Mutating a minibinder against a beta/gamma crystallin

The target is a beta/gamma crystallin from Alcaligenaceae.

Target sequence: MRISTCHSTVVLAFLLAACAGPGSGEPPLTLEQRLQSSGLRQGESVSVIRGFRLSSWTYLDETHIQVSSAIGDDYLITFHMPCWGLQTADAIAHTSTVGALSRHDRILARSAGMPVNCSIRDIHALEPISKTDPQGEHS

Starting binder sequence: QYYPWHRGNELYFFTDNGEIVIQPRKGVSPEAFQRLFELIPAPDMTLEEMEEELYRFLELLEEEVRKEREEKQ

Co-folded model of the target and the binder:
Amino acid sequence: MRISTCHSTVVLAFLLAACAGPGSGEPPLTLEQRLQSSGLRQGESVSVIRGFRLSSWTYLDETHIQVSSAIGDDYLITFHMPCWGLQTADAIAHTSTVGALSRHDRILARSAGMPVNCSIRDIHALEPISKTDPQGEHS
Amino acid sequence: QYYPWHRGNELYFFTDNGEIVIQPRKGVSPEAFQRLFELIPAPDMTLEEMEEELYRFLELLEEEVRKEREEKQ
């Protein structure tokens, strides 16, 4: 005669898959991290870019694009509001005044049949990441 | 008064107080751009006409970029 007993499992583990503490979930890349992937960092605020001729642009996130001038300078454009549609746009337009780009200007596009019109809030210079970055004087 | 002008792949709509500049990200040949530019109506646009032409031109540019990218596969 055979007796079959199913022994219990000792659940030891404190298997709290409670790795869901505060701040769980992968945050999106920060703006700084996105710029770092291009070897750049955010520099000083710029009120006007004189003689601006757009050479290229790159979508960074819903409120930021990077633009490059024809002379090789890079700038960060920040919008007042999320600029939906820029991620999939292949062409943009911008307003300017006598060749100058400022925070009073707009970025325009057409994406998936929808017009895009986004007001610039801020412009910052973008600078190459360098090993000679100022770290402050020791005082 | 609004009037179109281009140089290479840069399209400008000049206005009384500034300009609008259109730049494709890349991939549009000068010949394709010229064909698209010739579709823009003659000068003397009203503000509303210029705005519609701007968005129509942006859409045509996107289609052309897509087409040239597919041809290069």

Every structure and binding effect described here is a computational prediction, not a measurement.

Round 1. With the starting design as the parent sequence, mutating isoleucine 20 to glutamate lowers predicted affinity for the target. The mutation puts a charge in place of a hydrophobic side chain on the binder's third strand. Neither version can be placed reliably on the target, so contacts cannot explain the drop. The parent sequence stays.

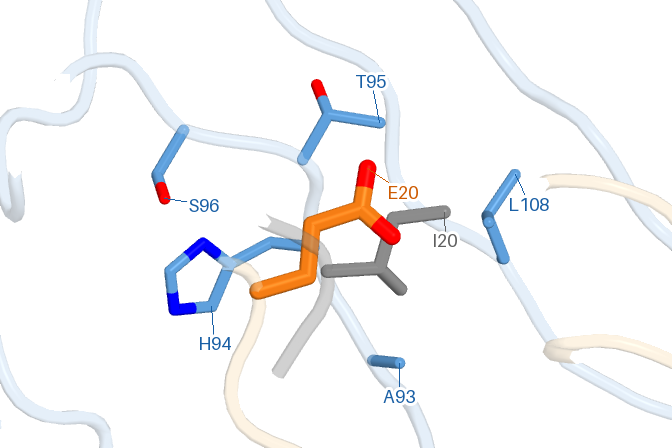
Isoleucine 20 to glutamate, with the old side chain gray, the new one orange, and target residues Ala93, His94, Thr95, Ser96 and Leu108 blue. Dashes in these pictures mark polar contacts in a single prediction; a bond that most other predictions lack is treated as absent in the text.

Round 2. Following mutation of tyrosine 12 to tryptophan, the binder is predicted to bind more weakly. This second-strand position remains aromatic but gains bulk and loses its hydroxyl. The binding mode is uncertain both before and after, leaving the cause open, and Tyr12 is kept.

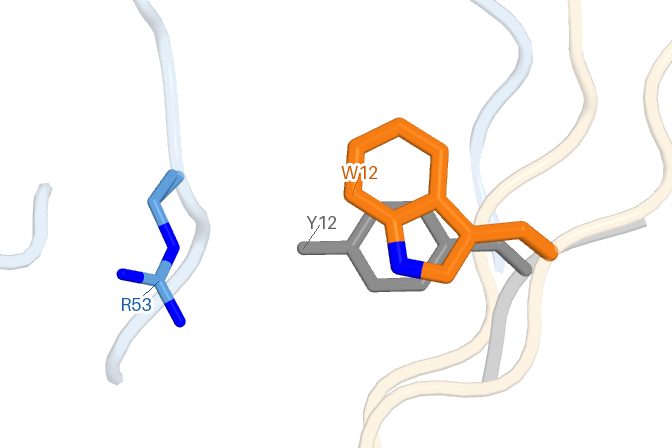
Tyrosine 12 to tryptophan, shown with target Arg53.

Round 3. A variant combining glutamate 19 to phenylalanine and glutamate 59 to glutamine is built from the parent sequence, and it is the weaker binder in the prediction. The binder loses a negative charge from its third strand and another from its second helix. With no dependable complex to inspect and neither mutation tested alone, the loss cannot be assigned. Both glutamates stay.

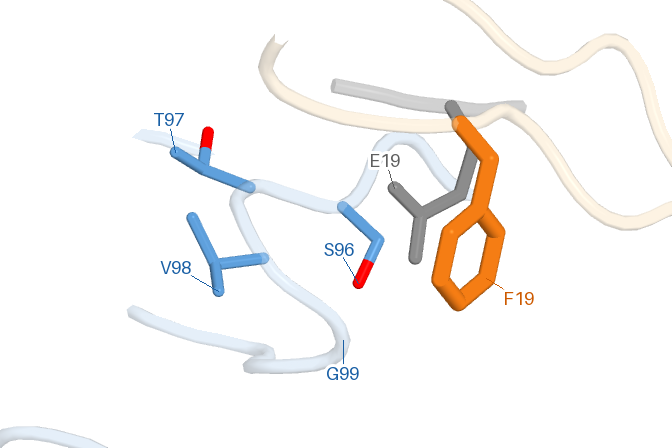
Glutamate 19 to phenylalanine, shown with target Ser96, Thr97, Val98 and Gly99.

Round 4. Threonine 15 to asparagine has about no effect on predicted binding. Both are small polar residues, here on the binder's second strand. The variant can be placed on the target, but Asn15 makes no lasting contact there. The mutation is not carried forward.

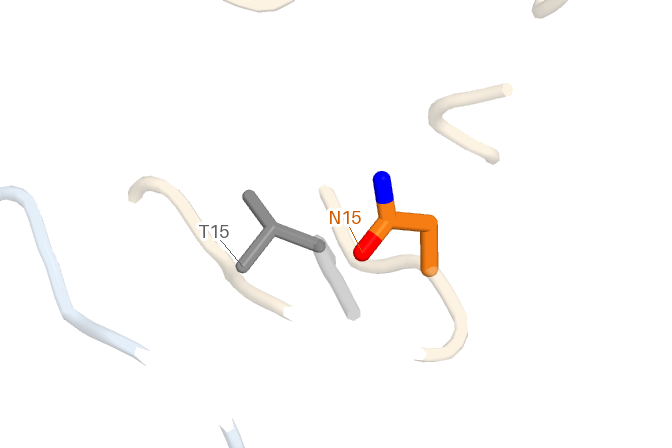
Threonine 15 to asparagine, with the old binder overlaid on the new pose and no target residue near enough to draw.

Round 5. Relative to the parent sequence, leucine 58 to alanine lowers computed affinity. Most of a hydrophobic side chain disappears from the binder's second helix. That could cost packing within the binder or against the target, but neither complex is defined well enough to tell. Leu58 is retained.

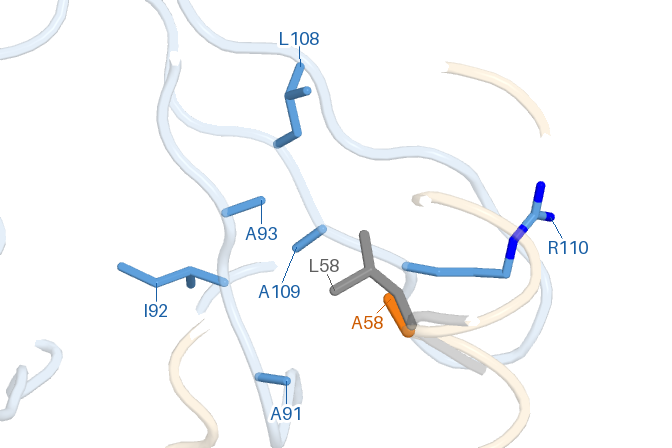
Leucine 58 to alanine, shown with target Ala91, Ile92, Ala93, Leu108, Ala109 and Arg110.

Round 6. After mutation of leucine 54 to asparagine, the binder is expected to hold the target more weakly. This site is also on the second helix, and asparagine is both more polar and a poorer helix former than leucine. Either property might matter, though there is again no trustworthy binding mode to check. The starting design remains the parent sequence.

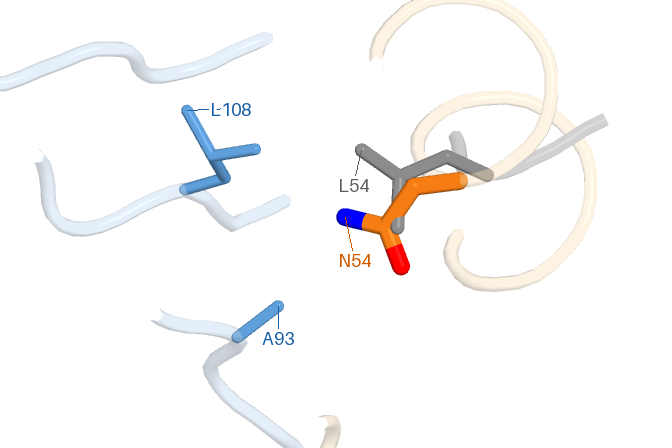
Leucine 54 to asparagine, shown with target Ala93 and Leu108.

Round 7. Built from the parent sequence, the variant with glutamate 10 to arginine and arginine 25 to lysine is by far the stronger predicted binder. It has a well-defined position on the target, which its parent lacks. Binder Arg10, on the second strand, hydrogen bonds to the backbone of target Leu54, despite lying near the like charge of target Arg53. Binder Lys25, in a loop, rests against target Trp57 and Asp90, and its backbone hydrogen bonds to that of Asp90. Lysine's long aliphatic stem plausibly suits the tryptophan ring, but the gain belongs to the pair of mutations, since neither is isolated. Both enter the parent sequence.

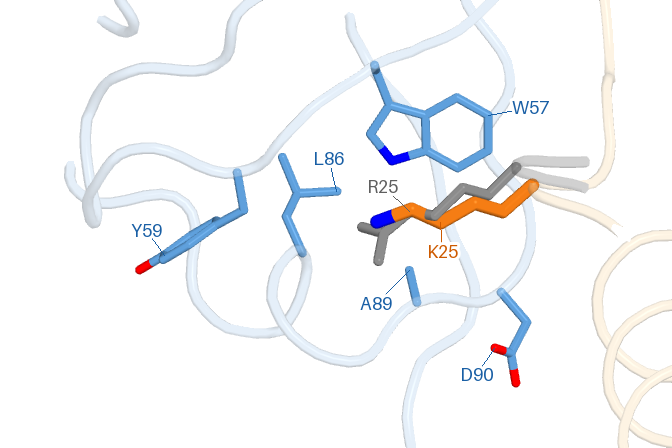
Arginine 25 to lysine, shown with target Trp57, Tyr59, Leu86, Ala89 and Asp90.

Round 8. Arginine 10 to glutamate together with glutamine 23 to glutamate is strongly unfavorable for predicted binding. In the parent, binder Arg10 bonds to the backbone of target Leu54. Binder Gln23, on the third strand, touches Leu54, hydrogen bonds to the backbone of target Ser55 and pairs backbone to backbone with target Ile92. The variant no longer docks convincingly. Glutamate normally cannot donate side-chain hydrogen bonds as arginine and glutamine do, which may make it a poor partner for this stretch of backbone. The two effects cannot be separated, and both mutations are dropped.

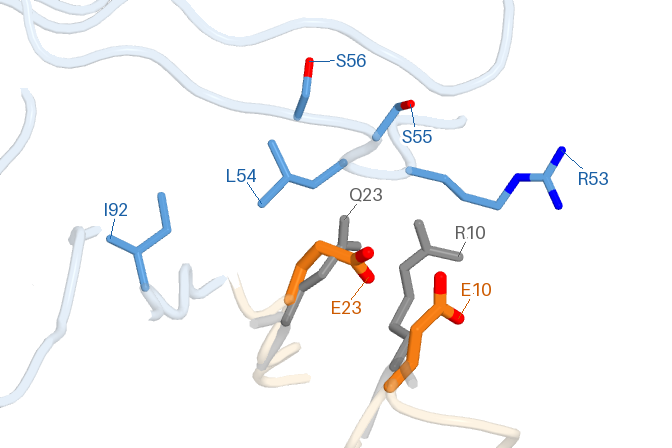
Glutamine 23 to glutamate and arginine 10 to glutamate, shown with target Arg53, Leu54, Ser55, Ser56 and Ile92.

Round 9. With the parent sequence as the baseline, leucine 61 to tyrosine raises predicted affinity. From the binder's second helix, Leu61 contacts target Ala91, whereas Tyr61 covers both Ala91 and Asp90. The longer, flat side chain probably fits this surface more fully. Elsewhere, binder Gln23 gains a hydrogen bond to the backbone of target Leu54, and binder Val28 comes to rest on Asp90. Tyr61 is carried forward.

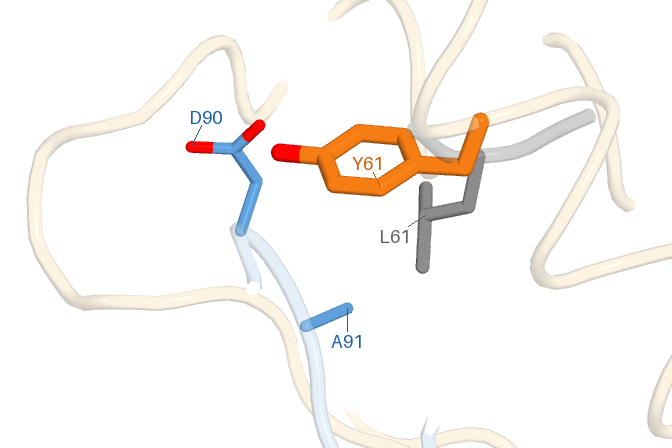
Leucine 61 to tyrosine, shown with target Asp90 and Ala91.

Round 10. Following mutation of valine 28 to arginine, the modelled binder binds more strongly. Val28, in a binder loop, only leans against target Asp90. Arg28 keeps that contact and adds a salt bridge, while binder Arg69 loses its own bridge to the same aspartate. Asp90 thus changes partners, and the gain suggests that position 28, which supplies packing and charge together, is the better place from which to reach it. Arg28 joins the parent sequence.

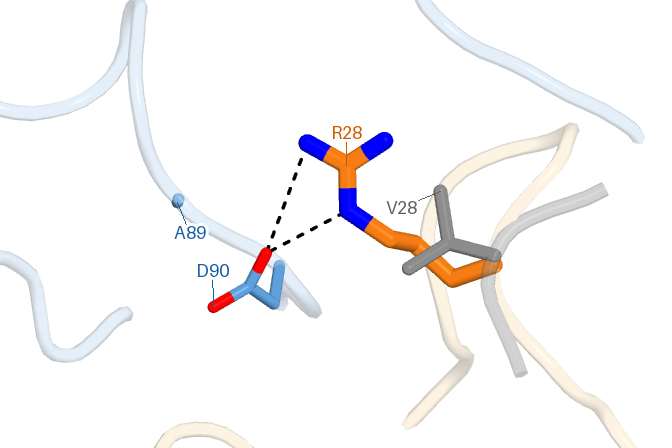
Valine 28 to arginine, shown with target Ala89 and Asp90.

Round 11. The glutamate 62 to arginine variant, made from the parent sequence, is predicted to be a much weaker binder. Glu62, on the binder's second helix, lies near the like charge of target Asp90 but hydrogen bonds to the backbone of target Ala112. Arg62 lies against target Asp90 and Ser111, with neither that hydrogen bond nor a salt bridge. The backbone bond appears to be worth more than relief of the repulsion, and nearby target Arg110 may also disfavor a positive charge. Glu62 stays.

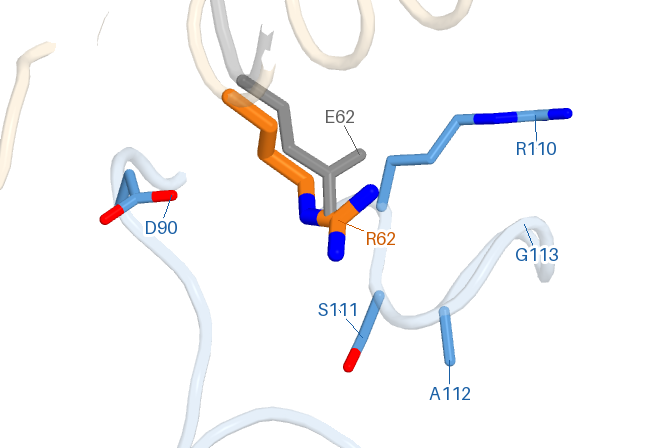
Glutamate 62 to arginine, shown with target Asp90, Arg110, Ser111, Ala112 and Gly113.

Round 12. Pairing isoleucine 20 to phenylalanine with glutamate 62 to arginine is highly unfavorable for computed binding. Binder Ile20 only grazes target Ala93, His94, Thr95 and Leu108, while Phe20 settles against Thr95 and Leu108. Arg62 touches target Ala112 without the hydrogen bond. Among other shifts, binder Glu51 gains a salt bridge to target Arg106, but binder Glu19, Lys26 and Arg28 lose their packing with target Val98, Ser56 and Asp90, respectively. Given round 11, Arg62 could account for the loss alone, so the value of Phe20 is unknown. Neither is kept.

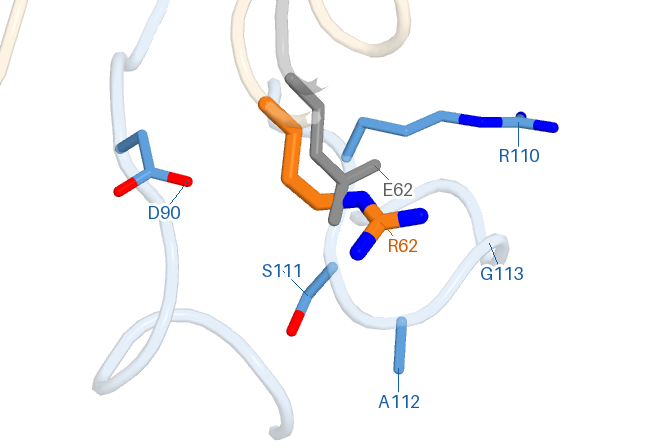
Glutamate 62 to arginine in the variant carrying Phe20, shown with target Asp90 and Arg110 through Gly113.

Round 13. Against the parent sequence, phenylalanine 14 to arginine sharply lowers predicted affinity. Neither residue at this second-strand position makes persistent contact with the target. Even so, binder Glu19 loses packing and a hydrogen bond with target Ser96, along with its bond to the backbone of target Val98. New contacts, including backbone hydrogen bonds from Glu19 to Ser96 and from binder Gln23 to target Trp57, apparently do not compensate. Phe14 may support the binder's own fold and so help position the third strand. It is retained.

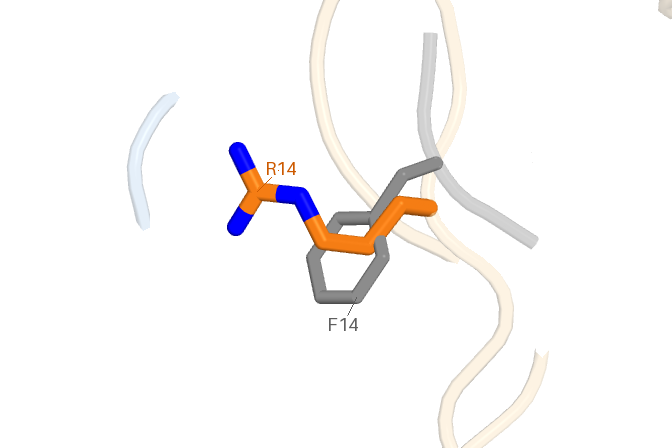
Phenylalanine 14 to arginine, with no target residue close enough to draw.

Round 14. After mutation of tyrosine 61 to methionine, the binder is predicted to bind far more weakly. Tyr61 sits against target Asp90 and Ala91, while the methionine variant has no reliable placement at all. Loss of the ring cannot be the whole reason, because leucine here supports a defined complex in round 7. Methionine's greater flexibility may contribute, but there are no contacts to confirm it. Tyr61 stays.

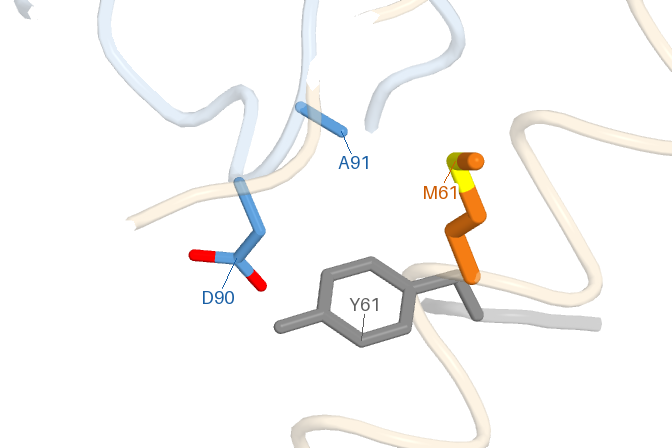
Tyrosine 61 to methionine, shown with target Asp90 and Ala91.

Round 15. The leucine 47 to tyrosine variant is computed to be neither clearly stronger nor clearly weaker than the parent sequence. This position on the binder's second helix does not steadily engage the target with either side chain, which fits the neutral result. Binder Ile20 picks up contact with target Thr95 without evident benefit. The parent sequence is unchanged.

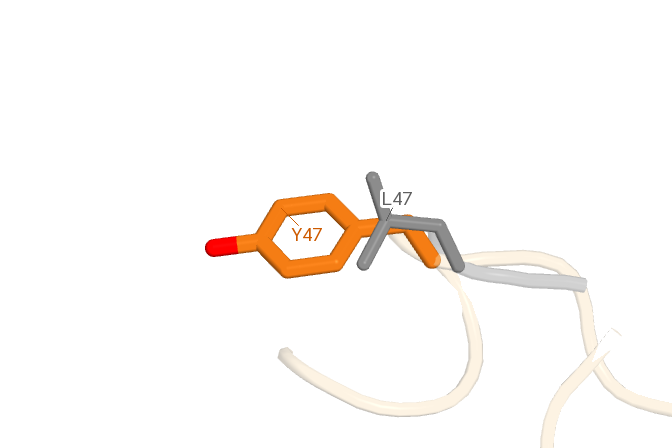
Leucine 47 to tyrosine, with no target residue within drawing range.

Round 16. Leucine 39 to glutamate combined with glutamate 62 to arginine is very unfavorable for modelled binding. Position 39, on the binder's first helix, has no regular target contact before or after. Arg62 again gives up the bond to target Ala112 and now only brushes Asp90 and the stretch from Arg110 to Gly113. Binder Leu58 loses contact with target Arg110, binder Gln23 loses its bond to target Leu54, and binder Arg7 approaches the like charge of target Arg53. Arg62 is probably enough to explain the result, leaving the effect of Glu39 unresolved. Both are discarded.

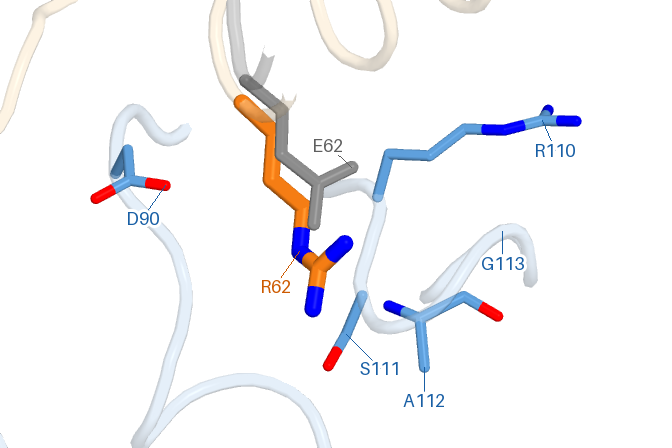
Glutamate 62 to arginine in the variant carrying Glu39, shown with target Asp90 and Arg110 through Gly113.

Round 17. With the parent sequence as the baseline, phenylalanine 14 to arginine plus asparagine 17 to aspartate greatly lowers predicted affinity. Asn17, in a binder loop, lightly touches target Thr97 and Val98, whereas neither Asp17 nor Arg14 keeps any contact. Binder Glu19 loses its hold on Val98, and binder Gln23 its bond to target Leu54, although binder Glu51 and Leu54 gain contacts with target Arg106 and Ala93, respectively. The disturbance at Glu19 resembles round 13, suggesting that Arg14 may suffice for the loss. Neither mutation is adopted.

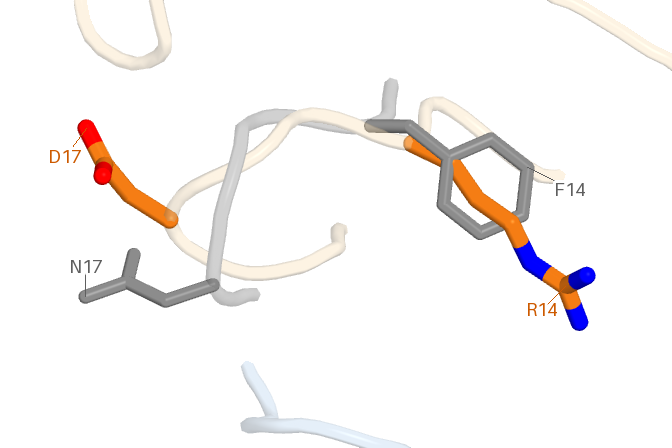
Asparagine 17 to aspartate and phenylalanine 14 to arginine, with no target residue near enough to draw.

Round 18. Following mutation of glutamine 23 to glycine and leucine 47 to tyrosine, the binder is predicted to bind about as strongly as before. Gly23 lacks the side-chain contacts with target Leu54 and Ser55 but preserves the backbone pairing with target Ile92. Tyr47 again has no lasting contact. Binder Arg10 trades its hydrogen bond to Leu54 for packing, binder Pro24 gains a backbone bond with target Trp57, and binder Ile20 meets target Thr95, while binder Lys26 and Arg28 lose packing. Since Tyr47 alone is neutral, the Gln23 side chain seems dispensable, perhaps because its neighbors compensate. The parent sequence stands.

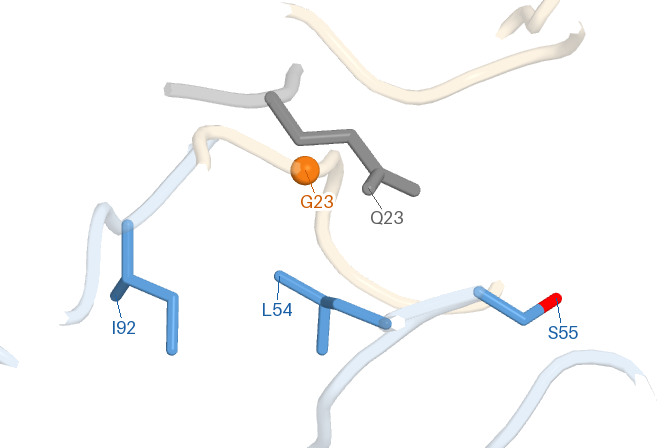
Glutamine 23 to glycine, shown with target Leu54, Ser55 and Ile92.

The best design is the one from round 10, predicted to bind far better than the start and with a confidently modelled interface. It carries glutamate 10 to arginine, arginine 25 to lysine, valine 28 to arginine and leucine 61 to tyrosine.

Final binder sequence: QYYPWHRGNRLYFFTDNGEIVIQPKKGRSPEAFQRLFELIPAPDMTLEEMEEELYRFLELYEEEVRKEREEKQ

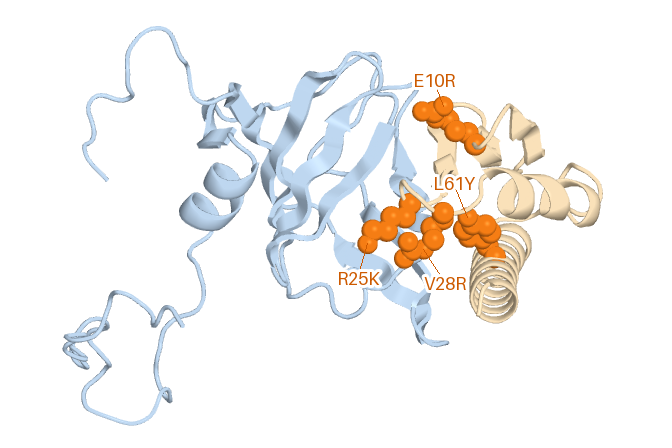
The whole final complex, with the target pale blue, the binder pale orange and the side chains that differ from the start as orange spheres.

The predictions favor a binder that pairs its backbone with the target's, with binder Glu19, Val21, Gln23 and Lys25 running along target Ser96, His94, Ile92 and Asp90. At one end, the Glu19 side chain bonds to target Ser96 and the backbone of Val98 and Gly99. At the other, Arg10 and Lys25 are favored as a pair, reaching target Leu54 and Trp57. Binder position 23 appears to matter mainly for its backbone and tolerates glycine.

Around target Asp90 and Ala91, the predictions prefer arginine at binder position 28 for its salt bridge and tyrosine at 61 for its broad contact. Along the second helix, they favor a hydrophobic Leu58, which meets target Ala91, Ala109 and Arg110, and a glutamate at 62 to bond with the backbone of target Ala112. Binder Glu59 adds a salt bridge to target Arg110, and binder Tyr55 engages target Pro115 and Val116, though neither is tested alone.

The clearest things to avoid in the binder are arginine at 62, despite the nearby target aspartate, methionine at 61, glutamates at 10 and 23 together, and arginine in place of Phe14, even though that residue has no steady contact with the target. With less structural evidence, the predictions also favor keeping Tyr12 over tryptophan and leaving binder Ile20 and Leu54 hydrophobic.